# Design review: a minibinder for a Sporichthya PRC-barrel protein

## The starting design and how it sits

The starting design is a helical minibinder of 67 residues, directed at a PRC-barrel domain-containing protein from Sporichthya. All structures and binding outcomes here come from computational predictions, and none has been measured.

Target sequence, possibly one domain of the protein: MRITDARHRPVVATGSAETVGRVDGFLIEAEAARITGLRIEVDGSSTVLPWDKVGAFGPDAITVTDASVLREPADLAEQRRIDPELDPIGKPAIEETGNNLGTVSDVDFDPATGALRAVITDVYELPADRLLGLGTYAMVFGDMRGLTPA

Starting binder sequence: SEELRQRLIGILVKLGGRRFAIYIIAEFPLTDEEIKKLIEKAKELAKEYSKEELREIFLKFIKKLRQ

Computed backbone of the complex, before any changes:
């Protein structure tokens, strides 16, 4: 599943059958190559949906048990990760040796687990297991030897 | 340029290790002029300070250049 396709997806509470918010972003832990939570917009405010509280990540909605699973950031790491400046889309992809790998257009993830599969640039499909870092400027990758441009 | 970025990365790894270098690359959109200044600053500081001190001083200098 692509993060650009999943953006704005409604979050629905199964207990009340009500929409409780919409996906506004993805909390990425780059070193683990994983989505750890979602930034959810609720009436103009941002909240965190932890990944372990996601029921189903469906094509039309994300399910949760109830609205109370949405919360404020738990610590400084989550406060950093909810920053819109950490959105990977539009960032340079840079090899740790300094080479440019293109501009990030999308990220592919497993909706069952939150594991990242690939980072898509205008030049390459980069394996997510090579992801080393994500900051306010760029995504950083390990050794890309053996990659073929698309 | 990629050549200047590669030179800076070598210095950053020596100052603070691989993770420090990744952090700086990921956080700061450095120009070639800024990279040249950072390379020269690193040579100056390496004469006087411990590695731990160098990481903090160098990070403060990067932030100052970016203002």
């Amino acid at each position: 599943m692509r993060i650009t396709d999943a953006r704005h997806r409604p979050v629905v509470a199964t207990g009340s059958a009500e929409t409780v918010g919409r996906v506004d972003g993805f909390l990425i832990e780059a070193e683990a190559a994983r989505i750890t939570g979602l930034r959810i917009e609720v009436d103009g405010s941002s909240t965190v949906l932890p990944w372990d509280k996601v029921g189903a990540f469906g094509p039309d909605a994300i399910t949760v048990t109830d609205a109370s699973v949405l919360r404020e950031p738990a610590d400084l790491a989550e406060q950093r990760r909810i920053d819109p400046e950490l959105d990977p889309i539009g960032k340079p992809a840079i090899e740790e040796t300094g080479n440019n790998l293109g501009t990030v257009s999308d990220v592919d993830f497993d909706p069952a687990t939150g594991a990242l599969r690939a980072v898509i640039t205008d030049v390459y499909e980069l394996p997510a297991d090579r992801l080393l870092g994500l900051g306010t400027y760029a995504m950083v990758f390990g050794d890309m030897r053996g990659l073929t441009p698309a | 340029s990629e050549e200047l970025r590669q030179r800076l990365i070598g210095i950053l790894v020596k100052l603070g290790g691989r993770r420090f270098a990744i952090y700086i690359i990921a956080e700061f959109p450095l120009t070639d002029e800024e990279i040249k200044k950072l390379i020269e600053k690193a040579k100056e500081l390496a004469k006087e300070y411990s590695k731990e001190e160098l990481r903090e001083i160098f990070l403060k200098f990067i932030k100052k250049l970016r203002q």

Helix 1 of the binder lies along the target's 96–100 loop. On this helix, Glu2 hydrogen-bonds to the backbone of Asn100, Arg5 reaches Ile94 and Gly98, Gln6 hydrogen-bonds to Asn99, and Ile9 rests on Thr97.

On helix 2, the binder's Ile22 and Ile25 cover a hydrophobic strand surface made of the target's Ile94, Leu132 and Val140. Binder residues Arg18, Arg19 and Glu27 form salt bridges with target residues Glu96, Glu31 and Arg80, respectively. At the end of the helix, Ala26 meets the target's 136–138 loop, and Pro29, just beyond, sits against Tyr137.

Each step mutates the incumbent, meaning the best design so far, and is compared with it. Mutations are always in the binder.

## Helix 2 and its flanking contacts

Step 1 is Arg18Ile + Ile22Leu. Arg18 pairs with the target's Glu96 and leans on Leu132, while Ile22 contacts Leu132 and Val140. The variant ranks far worse, and the prediction cannot place it on the target with confidence. Isoleucine cannot form the salt bridge, and leucine branches differently from the residue it replaces, so lost charge, altered fit or both could be responsible.

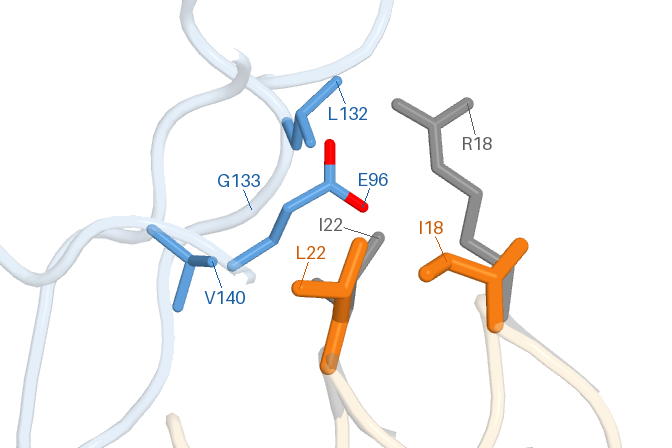
Arg18Ile + Ile22Leu overlaid on the incumbent's pose near Glu96, Leu132 and Val140, with old side chains in gray, new ones in orange and target residues in blue. The close-ups each come from a single predicted structure, whose polar contacts are dashed; the discussion ignores those that don't recur across predictions.

Step 2 combines Ala26Phe + Glu27Tyr. Ala26 makes backbone-to-backbone hydrogen bonds with the target's Thr136, Tyr137 and Ala138. Glu27 pairs with Arg80, touches Gly135 and hydrogen-bonds to Thr136. The modelled interaction gets much weaker, leaving no reliable pose. Aromatic rings may crowd a place where the backbones must approach closely, and tyrosine also gives up the charge that suits Arg80.

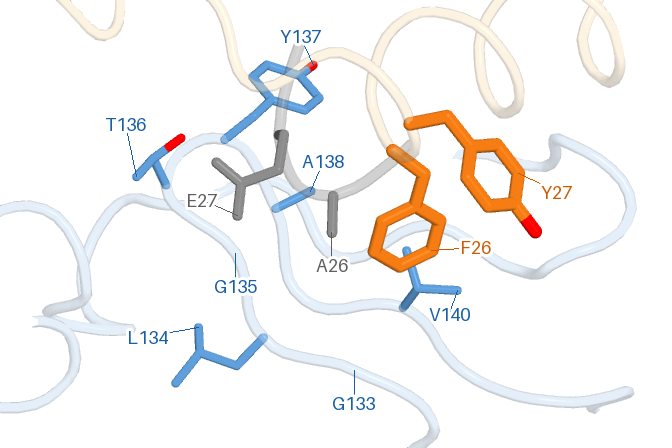
Ala26Phe + Glu27Tyr beside the target's 133–138 stretch and Val140.

Step 3, Pro29Val, changes the loop residue resting on the target's Tyr137. The result is inferior by the score. Valine still touches Tyr137, and the binder's Ile25 gains a contact with Glu96, so the contacts offer no clear explanation.

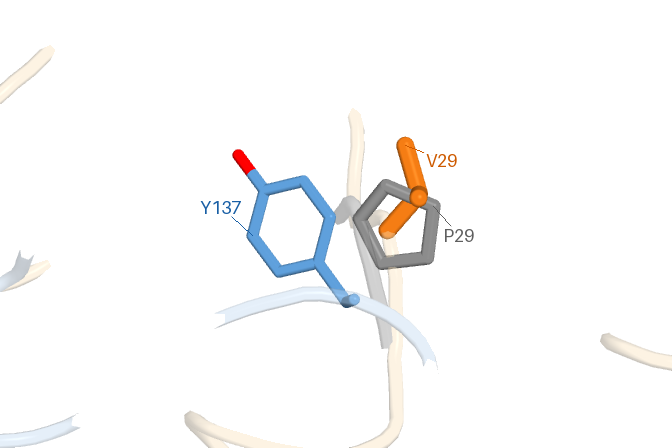
Pro29Val next to the target's Tyr137.

Step 4 tries Arg5Tyr + Ile22Asp. Arg5 lies against the target's Ile94 and Gly98 and hydrogen-bonds to the Gly98 backbone, while Ile22 covers Leu132 and Val140. This pair ranks far worse, with no trustworthy binding geometry. A carboxylate on a hydrophobic patch would lose water without gaining a partner, which makes Asp22 a plausible cause, though Tyr5 may contribute.

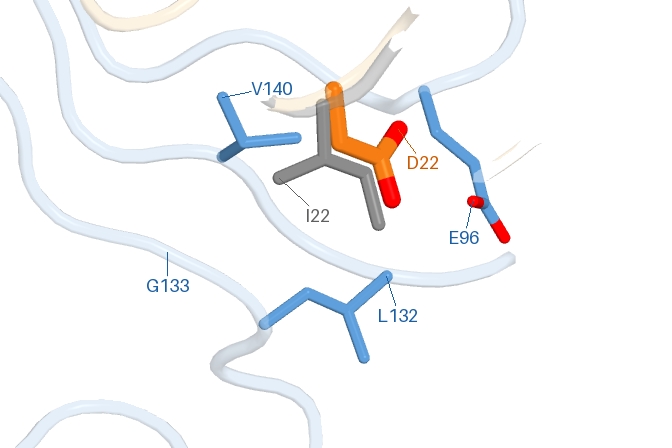
Ile22Asp with the target's Glu96, Leu132, Gly133 and Val140.

In step 5, Ile25Phe + Ala26Tyr replaces the isoleucine on the target's Ile94 and Val140 and the alanine bonded to its 136–138 backbone. The variant is greatly inferior by the score, and its position on the target is uncertain. Added bulk may hold helix 2 off the surface, but the effects of the two rings cannot be separated.

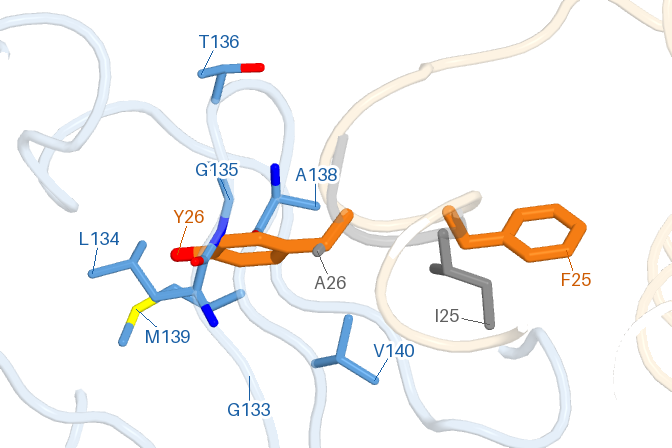
Ile25Phe + Ala26Tyr overlaid on the incumbent's pose, near the target's Leu134, Gly135, Ala138 and Val140.

Step 6 is Arg5Ile + Glu27Asp. Arg5 engages the target's Ile94 and Gly98, and Glu27 engages Arg80, Gly135 and Thr136. The modelled interaction gets weaker. Ile5 still touches Gly98 but loses the hydrogen bond and the Ile94 contact. Asp27 keeps the salt bridge and hydrogen bonding to Thr136, but no longer rests on Gly135. Both replacements are shorter, so reach may matter at either site.

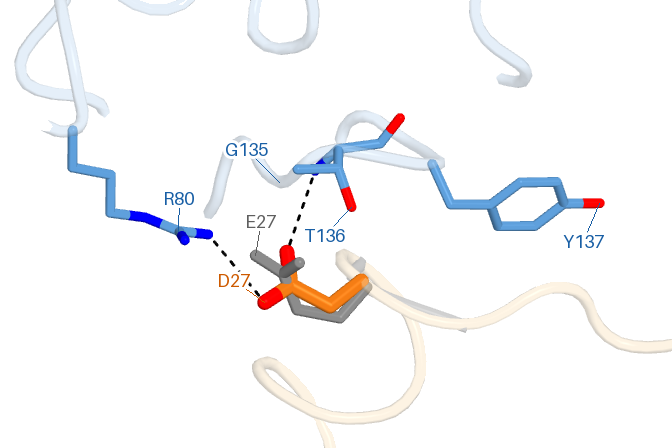
Glu27Asp among the target's Arg80, Gly135, Thr136 and Tyr137.

## The acidic partners and Tyr137

Step 7, Arg18Glu + Arg19Ala, changes the arginines paired with the target's Glu96 and Glu31, the former also touching Leu132. It ranks worse. Glu18 now puts a negative charge near Glu96, and Ala19 has no lasting contact with the target. Repulsion and the lost salt bridges probably explain the decline, in unknown proportions.

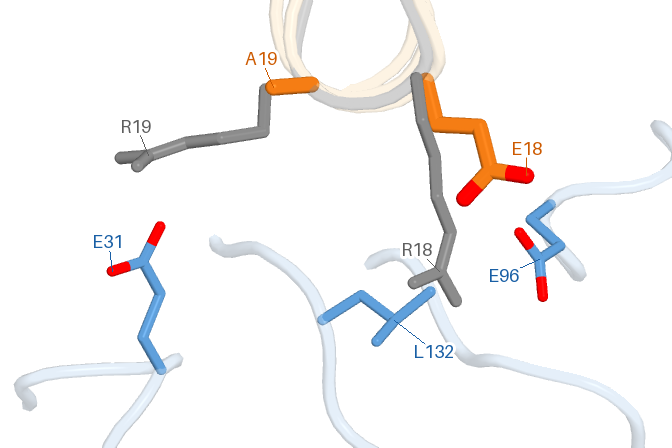
Arg18Glu + Arg19Ala with the target's Glu31, Glu96 and Leu132.

Step 8 pairs Gln6Tyr + Arg18Lys. Gln6 hydrogen-bonds to the target's Asn99, and Arg18 contacts Glu96 and Leu132. The ranking is essentially unchanged, so the starting design remains the incumbent. Tyr6 trades the hydrogen bond for packing on Thr97, which the binder's Ile9 stops touching. Lys18 loses Leu132 but keeps the salt bridge, suggesting that either basic residue can serve here.

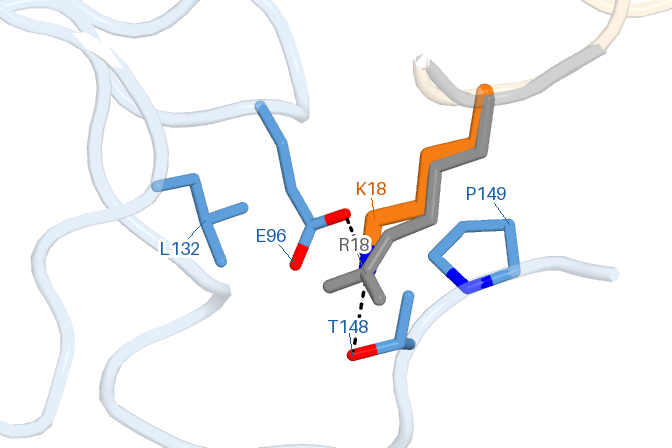
Arg18Lys near the target's Glu96, Leu132, Thr148 and Pro149.

Step 9 makes Pro29Lys, at the loop position against the target's Tyr137. The modelled interaction gets stronger, and this variant becomes the incumbent. Lys29 also packs on Tyr137, while the binder's Glu27 shifts its packing from Gly135 to Thr136. Lysine's long, flexible chain may lie along the ring more comfortably than proline or valine does. Simply removing proline seems insufficient, since valine ranks worse.

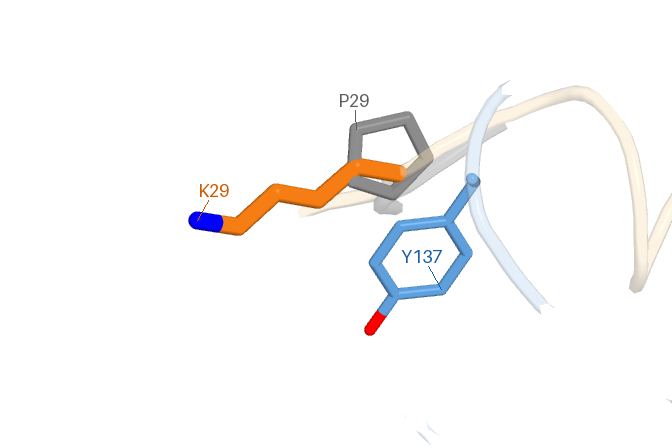
Pro29Lys next to the target's Tyr137.

## Helix 4 and the edges of the interface

Step 10 is Lys51Pro + Leu54Gly, at helix 4 positions that make no sustained contact with the target. The variant is superior by the score and takes over as incumbent. Neither new residue engages the target, so contacts do not explain the gain. An indirect effect on the binder's fold is possible.

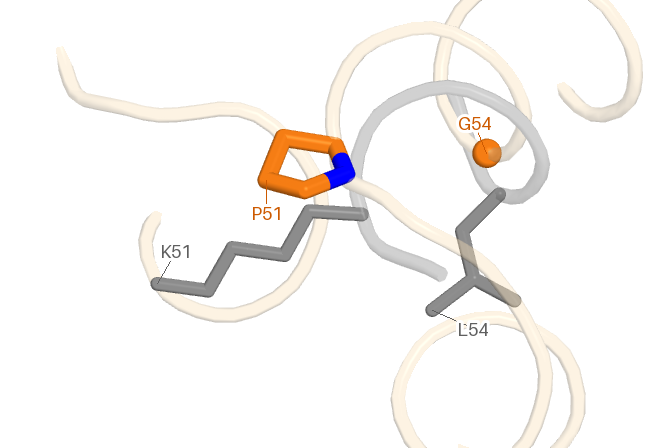
Lys51Pro + Leu54Gly, with no target residue close enough to draw.

Step 11 tries Arg18Asn + Phe28Leu. In the incumbent, Arg18 pairs with the target's Glu96, and Phe28 only grazes Tyr137. The design ranks far worse, and no dependable pose emerges. Short, neutral asparagine cannot preserve the salt bridge. Phe28 might also support the binder's own structure, so the loss cannot be assigned to position 18 alone.

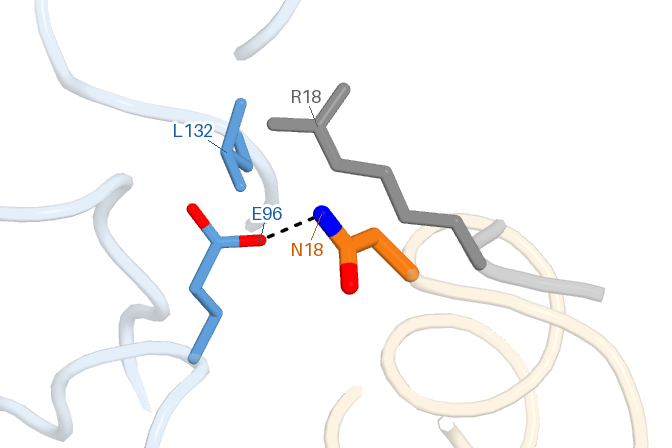
Arg18Asn with the target's Glu96 and Leu132.

Step 12 combines Gln6Lys + Arg66Leu. Gln6 here rests on the target's Gly98 and hydrogen-bonds to Asn99, whereas Arg66, on helix 4, makes no steady contact. The modelled interaction gets stronger, and both mutations are carried forward. Lys6 keeps the same contacts and Leu66 adds none, leaving the source of the improvement unresolved.

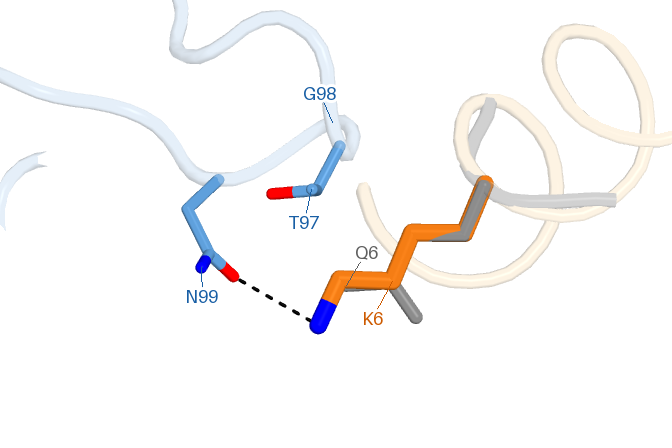
Gln6Lys along the target's Thr97, Gly98 and Asn99.

## Glu96, the 136–138 loop and helix 4

Step 13, Arg18Met, changes only the residue paired with the target's Glu96. The variant is inferior by the score. Methionine just brushes Glu96. Since it is long and flexible but uncharged, the missing positive charge is the likely cost.

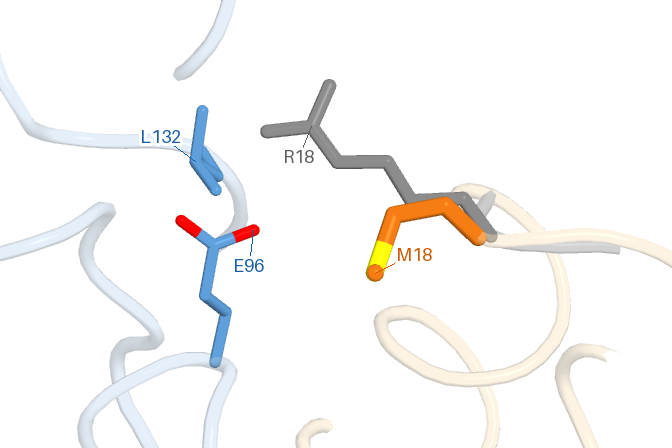
Arg18Met facing the target's Glu96 and Leu132.

Step 14 makes Arg18Lys alone, at the same salt bridge to Glu96. It ranks about level with the incumbent and is not adopted. Lysine preserves the bridge, while the binder's Ile25 moves its contact from Val140 to Ile94. Taken with the other variants at position 18, this points to a preference for positive charge, with no special need for arginine.

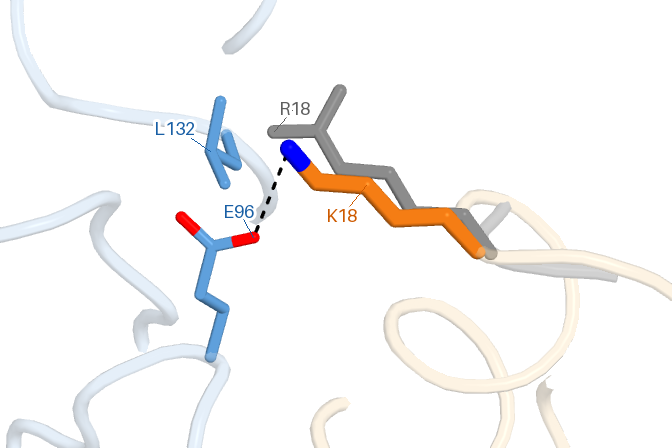
Arg18Lys facing the target's Glu96 and Leu132.

Step 15 is Ala26Glu, at the residue whose backbone bonds to the target's Thr136, Tyr137 and Ala138. The modelled interaction gets much weaker, and the binder cannot be placed with confidence. This single mutation shows that position 26 is sensitive in its own right. Glutamate, phenylalanine and tyrosine are all larger than alanine, so lack of room fits every variant tried, although burying a charge could add to the cost here.

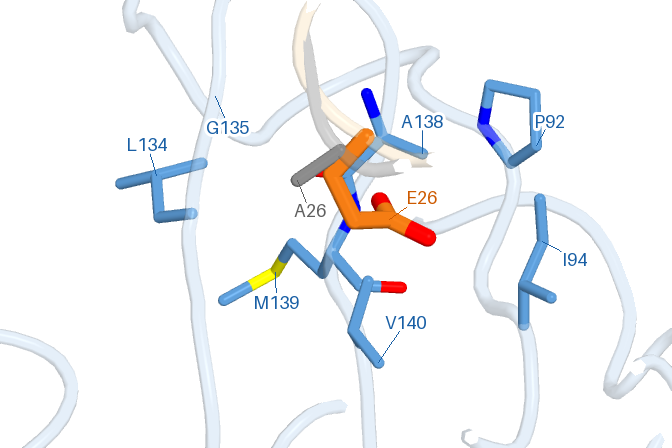
Ala26Glu overlaid on the incumbent's pose, near the target's Ile94, Leu134, Gly135, Ala138 and Val140.

Step 16, Gly54Ala + Lys63Glu, alters helix 4 residues that have no regular contact with the target. The score hardly moves, and the incumbent stays. The replacements also remain clear of the interface, which may be why they are tolerated.

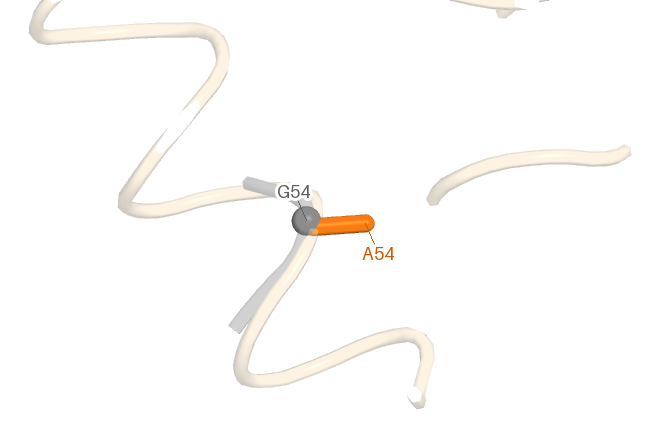
Gly54Ala + Lys63Glu, with no target residue near enough to show.

## The resulting design

The best design is the one from step 12, carrying Gln6Lys + Pro29Lys + Lys51Pro + Leu54Gly + Arg66Leu. It ranks far better than the start, and its interface is predicted with confidence.

Final binder sequence: SEELRKRLIGILVKLGGRRFAIYIIAEFKLTDEEIKKLIEKAKELAKEYSPEEGREIFLKFIKKLLQ

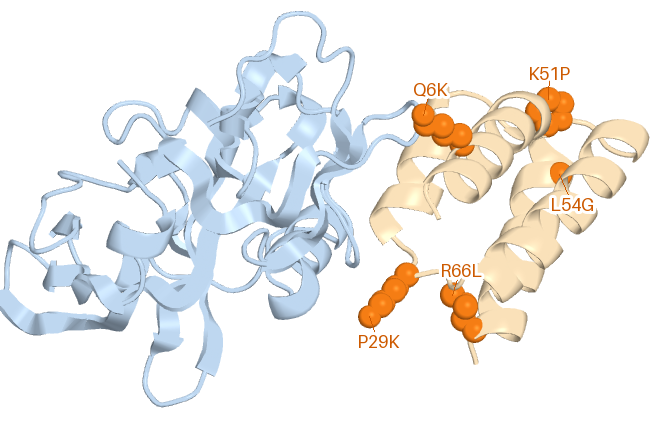
The whole final complex, with the target in pale blue, the binder in pale orange and the side chains that differ from the start as orange spheres.

## What this target wants from a binder

The predictions favor keeping helix 2 as the center of the interface. Position 26 should stay small, like alanine, so that its backbone can meet the target's 136–138 loop. Position 18 should offer arginine or lysine to Glu96. Isoleucines at 22 and 25 suit the hydrophobic surface around Leu132 and Val140, while Arg19 and Glu27 complement the target's Glu31 and Arg80. Those four positions change only in paired mutations, so their individual importance is less certain.

Around this center, the models favor lysine at 29 against the target's Tyr137, and they retain Glu2, Arg5 and Lys6 on helix 1 as long, polar partners for the 98–100 stretch. The helix 4 positions tried accept varied residues, but supply no contact rule to reuse.

The predictions argue most directly against a large side chain at 26, a neutral or acidic residue at 18, and valine at 29. On the weaker evidence of paired mutations, they also discourage charge at 22, aromatic bulk at 25 or 27, and shorter side chains at 5 and 27.